Antibody recognition of a DUF222 domain-containing protein

A surface that mixes nonpolar side chains, charged groups and exposed loop backbone poses a problem of balance: a binder must cover the oily parts while replacing the hydrogen bonds that buried polar groups would otherwise make with water. Here the surface belongs to a DUF222 domain-containing protein from Actinomycetes, and the binder is an antibody Fv. Every structure and binding effect described is computed, not measured.

Target sequence: MTRFGDRDRSLEELERDCWPAPLGVETRLMATARELRRKPLGGLTVEDMRLLIGQDVGLAHLLPLAVEVLRSDPLAKGDMYEGDLLSAVLTRSAEVWGESPELRREVRLIVSELAEVPPALKRQVEGFLAL

Starting antibody: VH: QVQLQESGPGLVKPSQTLSLTCSFSGFSPFKEDAFIGWIRQPSGKGLEWLAHIDDEDIKYYNPSLKSRLTISKDTSKNQVSLKITSVTAADTAVYFCAHLNIFKRNFDYWGQGTLVTVSS VL: DIQMTQSTSSLSASVGDRVTITCRASQSVSSILNWYQQKPGKAVKLLIYYASKLKSGVPSRFSGSGSGTDYTLTISSLQQEDFATYFCQQAYSLPLTFGQGTKLEIK

HC and LC mark the antibody's heavy and light chains, each numbered sequentially. Every variant is compared with the parent sequence, the best design up to that point.

The first variant changes HC glutamate 56 to serine and LC tyrosine 50 to methionine. The glutamate rests against target Thr27 and hydrogen-bonds to the backbone of target Arg28, while the tyrosine grazes target Asp17, Trp19 and Pro20. The pair is disfavored by the calculation, and no reliable pose emerges. Serine may be too short to reach the backbone, though either edit could be responsible.

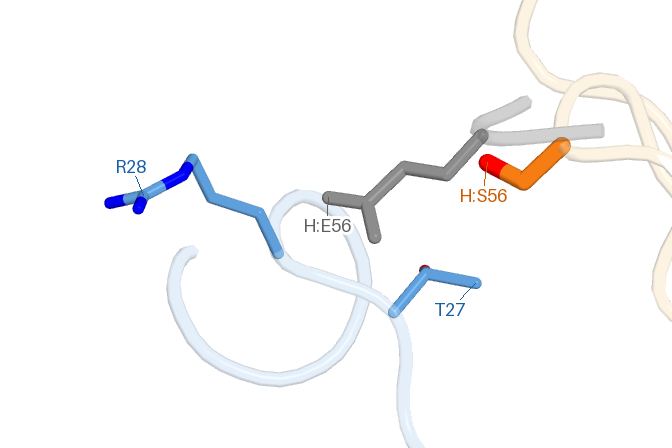
HC glutamate 56 (gray) to serine (orange), beside target Thr27 and Arg28 (blue). Here and below, any dashes link polar atoms that lie close in one sampled model; the text follows the consensus of the predictions, so the two can differ.

The next edits are HC aspartate 55 to glutamate and HC phenylalanine 103 to arginine. The aspartate hydrogen-bonds to target Thr27 and touches target Leu29; the phenylalanine sits among target Trp19, Leu29, Met30, Ala33, Gln55 and Val57. Binding is predicted to weaken greatly. The antibody cannot be placed with confidence, plausibly because this largely nonpolar pocket offers little compensation for burying a charge.

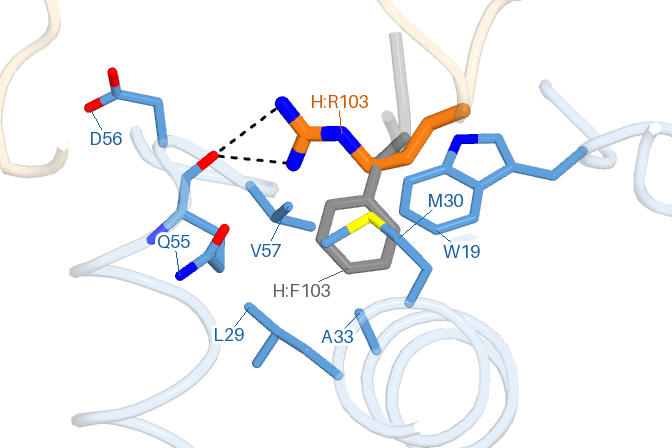
HC phenylalanine 103 to arginine, with target Trp19, Leu29, Met30 and their neighbors.

Another variant takes HC aspartate 33 to asparagine and HC glutamate 56 to tryptophan. The aspartate touches target Leu29 and bonds through its backbone to target Gln55, and the glutamate meets target Thr27 and Arg28. By the model, this variant is far less likely to bind, and its pose is uncertain. Tryptophan cannot accept a hydrogen bond as a carboxylate does, which may contribute.

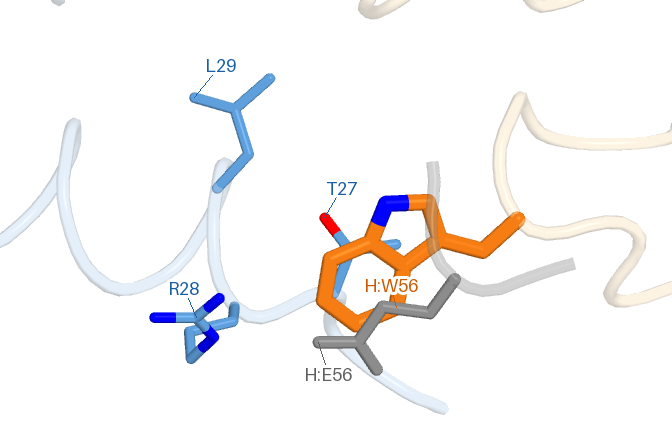
HC glutamate 56 to tryptophan, near target Thr27, Arg28 and Leu29.

HC glutamate 56 to arginine alters the same contact, this time with LC serine 93 to phenylalanine, at a position that brushes target Leu23. The calculation strongly disfavors the combination and yields no dependable structure. All the replacements of HC Glu56 remove an acceptor suited to a backbone NH, a possible common cause, although each comes with another edit.

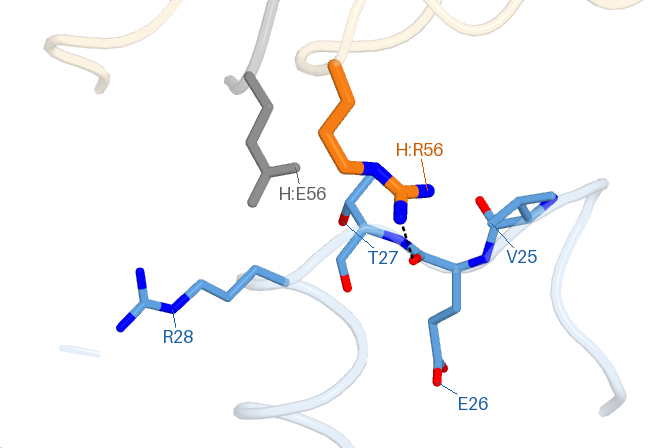
HC glutamate 56 to arginine, along target Val25, Glu26, Thr27 and Arg28.

HC phenylalanine 27 to tyrosine is then paired with HC phenylalanine 103 to arginine. HC Phe27 has no persistent target contact, whereas HC Phe103 fills the pocket by target Trp19 and Met30. Predicted binding is much weaker, with no trustworthy pose. A similar result with a different companion edit points toward the arginine.

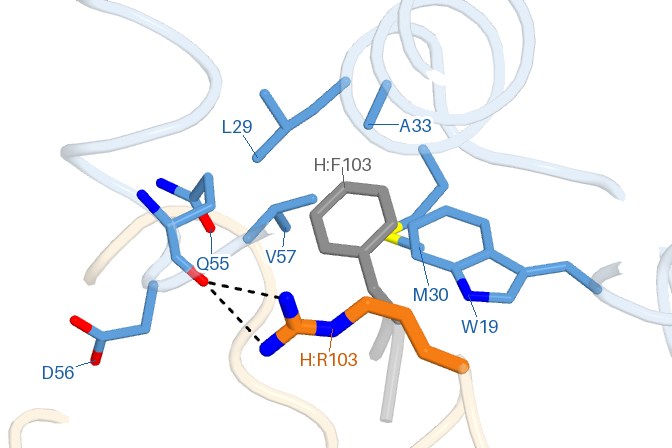
HC phenylalanine 103 to arginine, among target residues including Trp19, Met30 and Val57.

The following variant changes HC lysine 31 to arginine and HC arginine 105 to glycine. The lysine skims target Met80, while HC Arg105 lies on target Leu23 and hydrogen-bonds to the backbone of target Ala21. Predicted binding is essentially unchanged, so the parent sequence stays. HC Arg31 hydrogen-bonds to target Gln55 and forms a salt bridge with target Asp56, but the glycine hardly reaches target Leu23. Gains and losses may cancel.

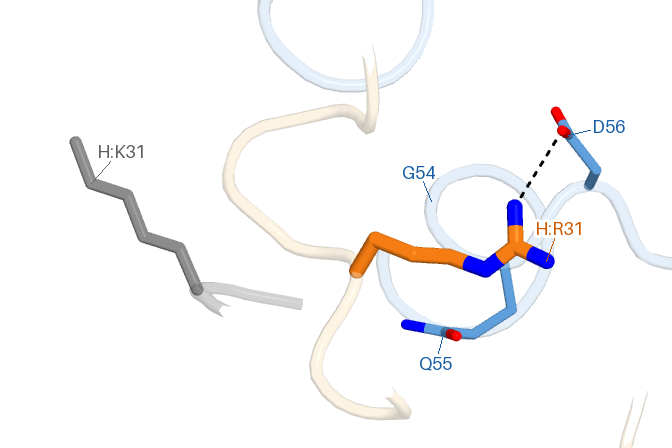
HC lysine 31 to arginine near target Gln55 and Asp56, with the parent laid onto the new pose.

Next come HC aspartate 54 to threonine, at a contact with target Thr27, and HC phenylalanine 103 to asparagine, in the nonpolar pocket. The variant is far inferior by the score and has no well-defined pose. A small polar amide probably fills the pocket poorly, suggesting that neutrality alone is not enough there.

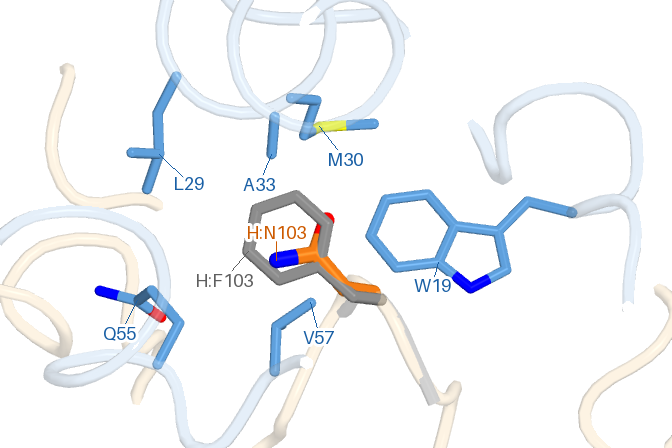
HC phenylalanine 103 to asparagine, laid onto the parent's pose near target Trp19, Met30 and Val57.

HC aspartate 54 to threonine returns alongside LC serine 56 to leucine. The aspartate touches target Thr27, and the serine hydrogen-bonds to target Glu99. This pair is strongly favored by the calculation, and both edits enter the parent sequence. HC Thr54 only grazes target Thr27, while LC Leu56 lies against target Glu95, Val96 and Glu99 on a helix. The hydrogen bonds to target Glu99 from the serine and the LC Gly57 backbone disappear. Leucine probably repays that loss by covering the valine and the glutamates' methylene groups, though its share is not isolated.

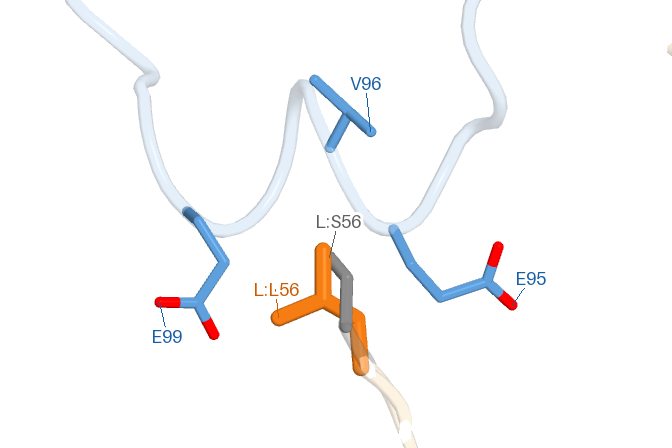
LC serine 56 to leucine, against target Glu95, Val96 and Glu99.

On this background, HC phenylalanine 103 to isoleucine alters the pocket residue, and HC arginine 105 to phenylalanine alters the contact with target Ala21 and Leu23. Together they are predicted to weaken binding sharply. The pose shifts: isoleucine stays in the pocket but leaves target Met30, and HC Phe105 meets target Val25 and Met30. Although HC Asp33 gains a salt bridge to target Arg50, HC Asp55 loses its hold on target Thr27 and Leu29. Shape appears to matter as well as hydrophobicity.

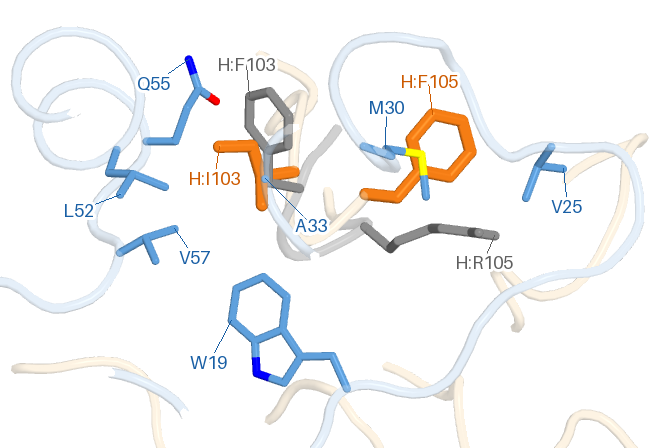
HC phenylalanine 103 to isoleucine and HC arginine 105 to phenylalanine near target Trp19, Val25 and Met30, with the parent laid onto the new pose.

A further variant takes HC tyrosine 60 to aspartate and LC leucine 94 to tryptophan. The tyrosine covers target Gly24 and hydrogen-bonds to the backbone of target Val25; the leucine touches target Leu23. The model finds binding much less likely. Tryptophan keeps the leucine's contact, but aspartate makes no lasting one, HC Ile58 leaves target Val25, and HC Asp55 loses its bond to target Thr27. Aspartate is probably too short to hold this target loop.

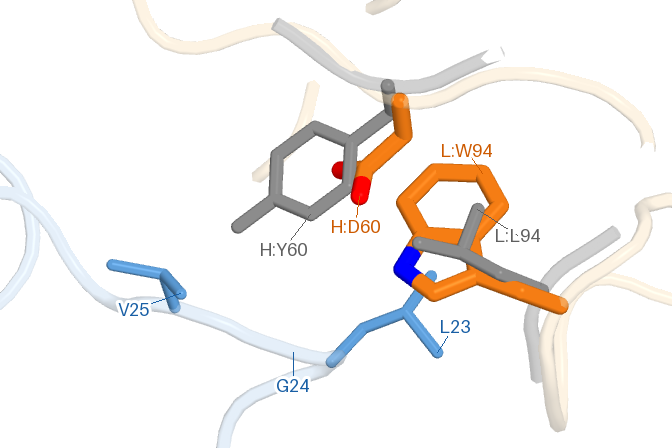
LC leucine 94 to tryptophan and HC tyrosine 60 to aspartate, beside target Leu23, Gly24 and Val25.

HC phenylalanine 27 to asparagine accompanies HC arginine 105 to methionine. In the parent sequence the phenylalanine now brushes target Thr91, and the arginine still engages target Ala21 and Leu23. The result is inferior by the score. Asparagine touches target Gln124, and methionine keeps target Leu23 without the backbone bond. The glycine variant also lacks that bond with no net penalty, so the contacts do not clearly explain the decline.

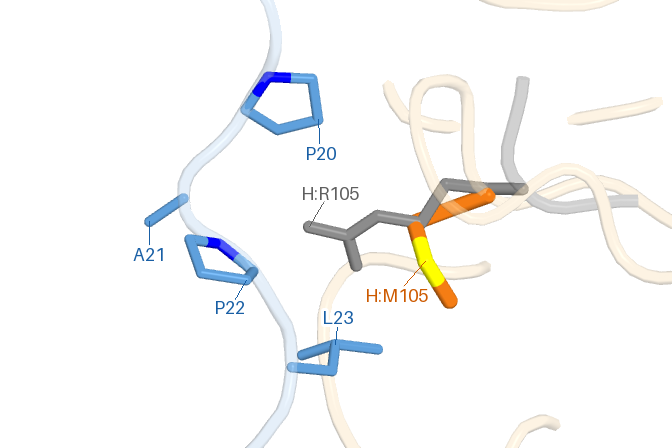
HC arginine 105 to methionine, along target Pro20, Ala21, Pro22 and Leu23.

HC aspartate 55 to asparagine is next combined with LC leucine 94 to tryptophan. The aspartate hydrogen-bonds to target Thr27 and touches target Leu29, and the leucine meets target Leu23. The calculation disfavors these edits. Contacts with both target leucines survive, but the bond to target Thr27 does not. A carboxylate may be the better acceptor here, though a cost from tryptophan cannot be excluded.

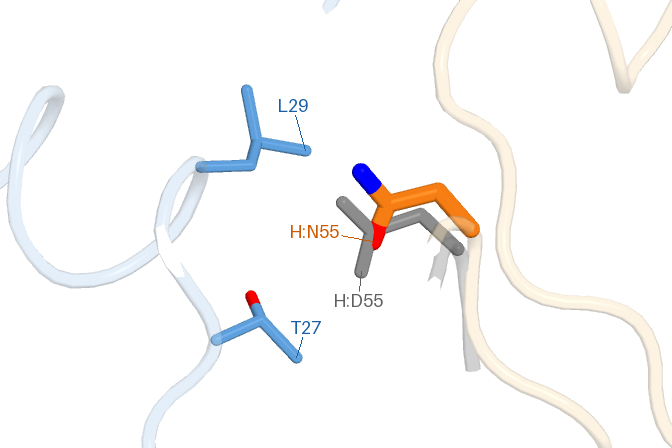
HC aspartate 55 to asparagine, beside target Thr27 and Leu29.

Another pairing is HC phenylalanine 27 to glutamine, at the light contact with target Thr91, and HC isoleucine 102 to leucine, where the side chain spans target Leu23 and Met30. Weaker binding is predicted. Glutamine remains marginal, while leucine retains only target Met30, which loses its contact with HC Phe35. The branching of isoleucine may fit this surface better.

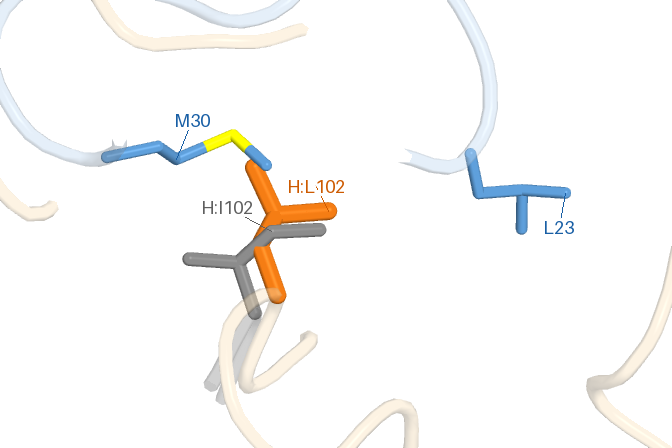
HC isoleucine 102 to leucine, with target Leu23 and Met30.

HC phenylalanine 27 to serine and HC arginine 105 to glutamine revisit the contacts with target Thr91 and with target Ala21 and Leu23, respectively. The variant is about level by the score, and the parent sequence is retained. Serine stays peripheral, while glutamine keeps the backbone bond and lies against target Pro20 and Leu23. A neutral donor can apparently stand in for arginine.

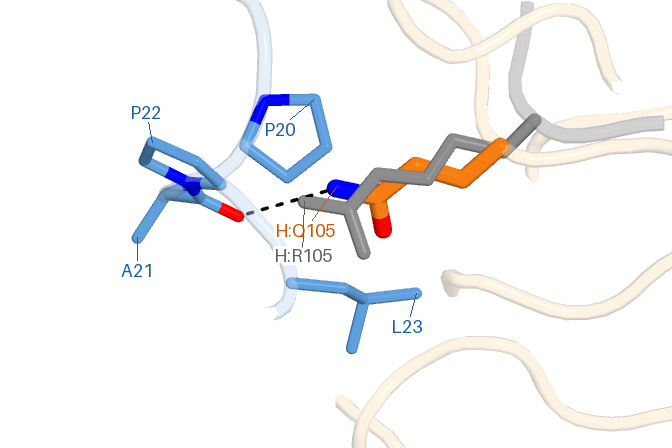
HC arginine 105 to glutamine, beside target Pro20, Ala21, Pro22 and Leu23.

HC proline 29 to tyrosine is joined by HC aspartate 33 to tyrosine. The proline has no regular target partner, and the aspartate touches target Leu29. These edits are predicted to strengthen binding, and both are kept. HC Tyr29 reaches target Met80, whereas HC Tyr33 makes no stable contact. Elsewhere, HC Gln1 bonds to the backbone of target Leu90 and Arg92 and touches target Leu131. The gain may reflect aromatic packing on methionine or an adjustment of the antibody loop; neither edit can be credited alone.

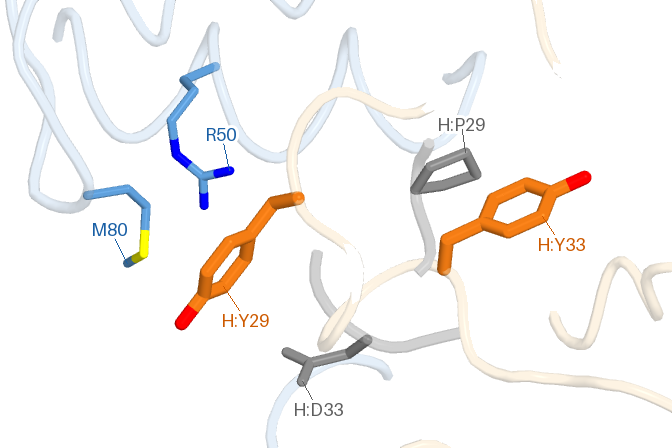
HC proline 29 to tyrosine and HC aspartate 33 to tyrosine near target Arg50 and Met80, with the parent laid onto the new pose.

The best design overall carries HC Tyr29, HC Tyr33, HC Thr54 and LC Leu56. It is strongly favored over the start by the calculation, and its interface is predicted with confidence.

Final antibody: VH: QVQLQESGPGLVKPSQTLSLTCSFSGFSYFKEYAFIGWIRQPSGKGLEWLAHITDEDIKYYNPSLKSRLTISKDTSKNQVSLKITSVTAADTAVYFCAHLNIFKRNFDYWGQGTLVTVSS VL: DIQMTQSTSSLSASVGDRVTITCRASQSVSSILNWYQQKPGKAVKLLIYYASKLKLGVPSRFSGSGSGTDYTLTISSLQQEDFATYFCQQAYSLPLTFGQGTKLEIK

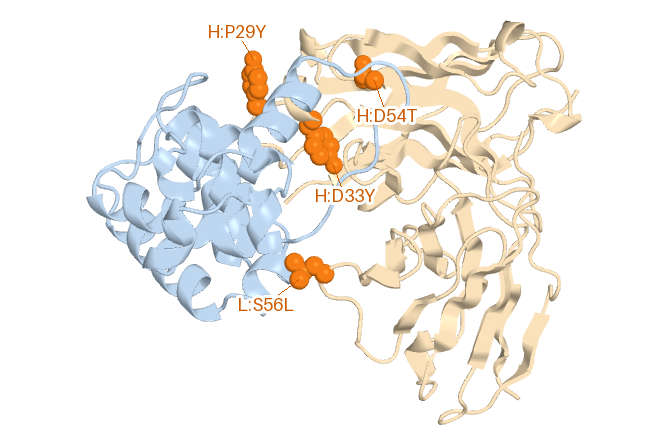
The final complex, with the target pale blue, the antibody pale orange and the changed side chains as orange spheres.

For this target, the predictions favor a nonpolar center, with phenylalanine at HC 103 beside target Trp19 and Met30 and isoleucine at HC 102. Around it they favor carboxylates at HC 55 and 56 for target Thr27 and the backbone of target Arg28, and tyrosine at HC 60 for target Gly24 and Val25. Leucine at LC 56 and tyrosine at HC 29 extend the packing to target Val96 and Met80. HC 105 appears more tolerant, accommodating arginine or glutamine. Because the edits come in pairs, these preferences remain inferences, but the predictions argue against charged or polar residues in the pocket, large hydrophobes at HC 105, and removal of the hydrogen-bonding groups that face target Val25 through Arg28.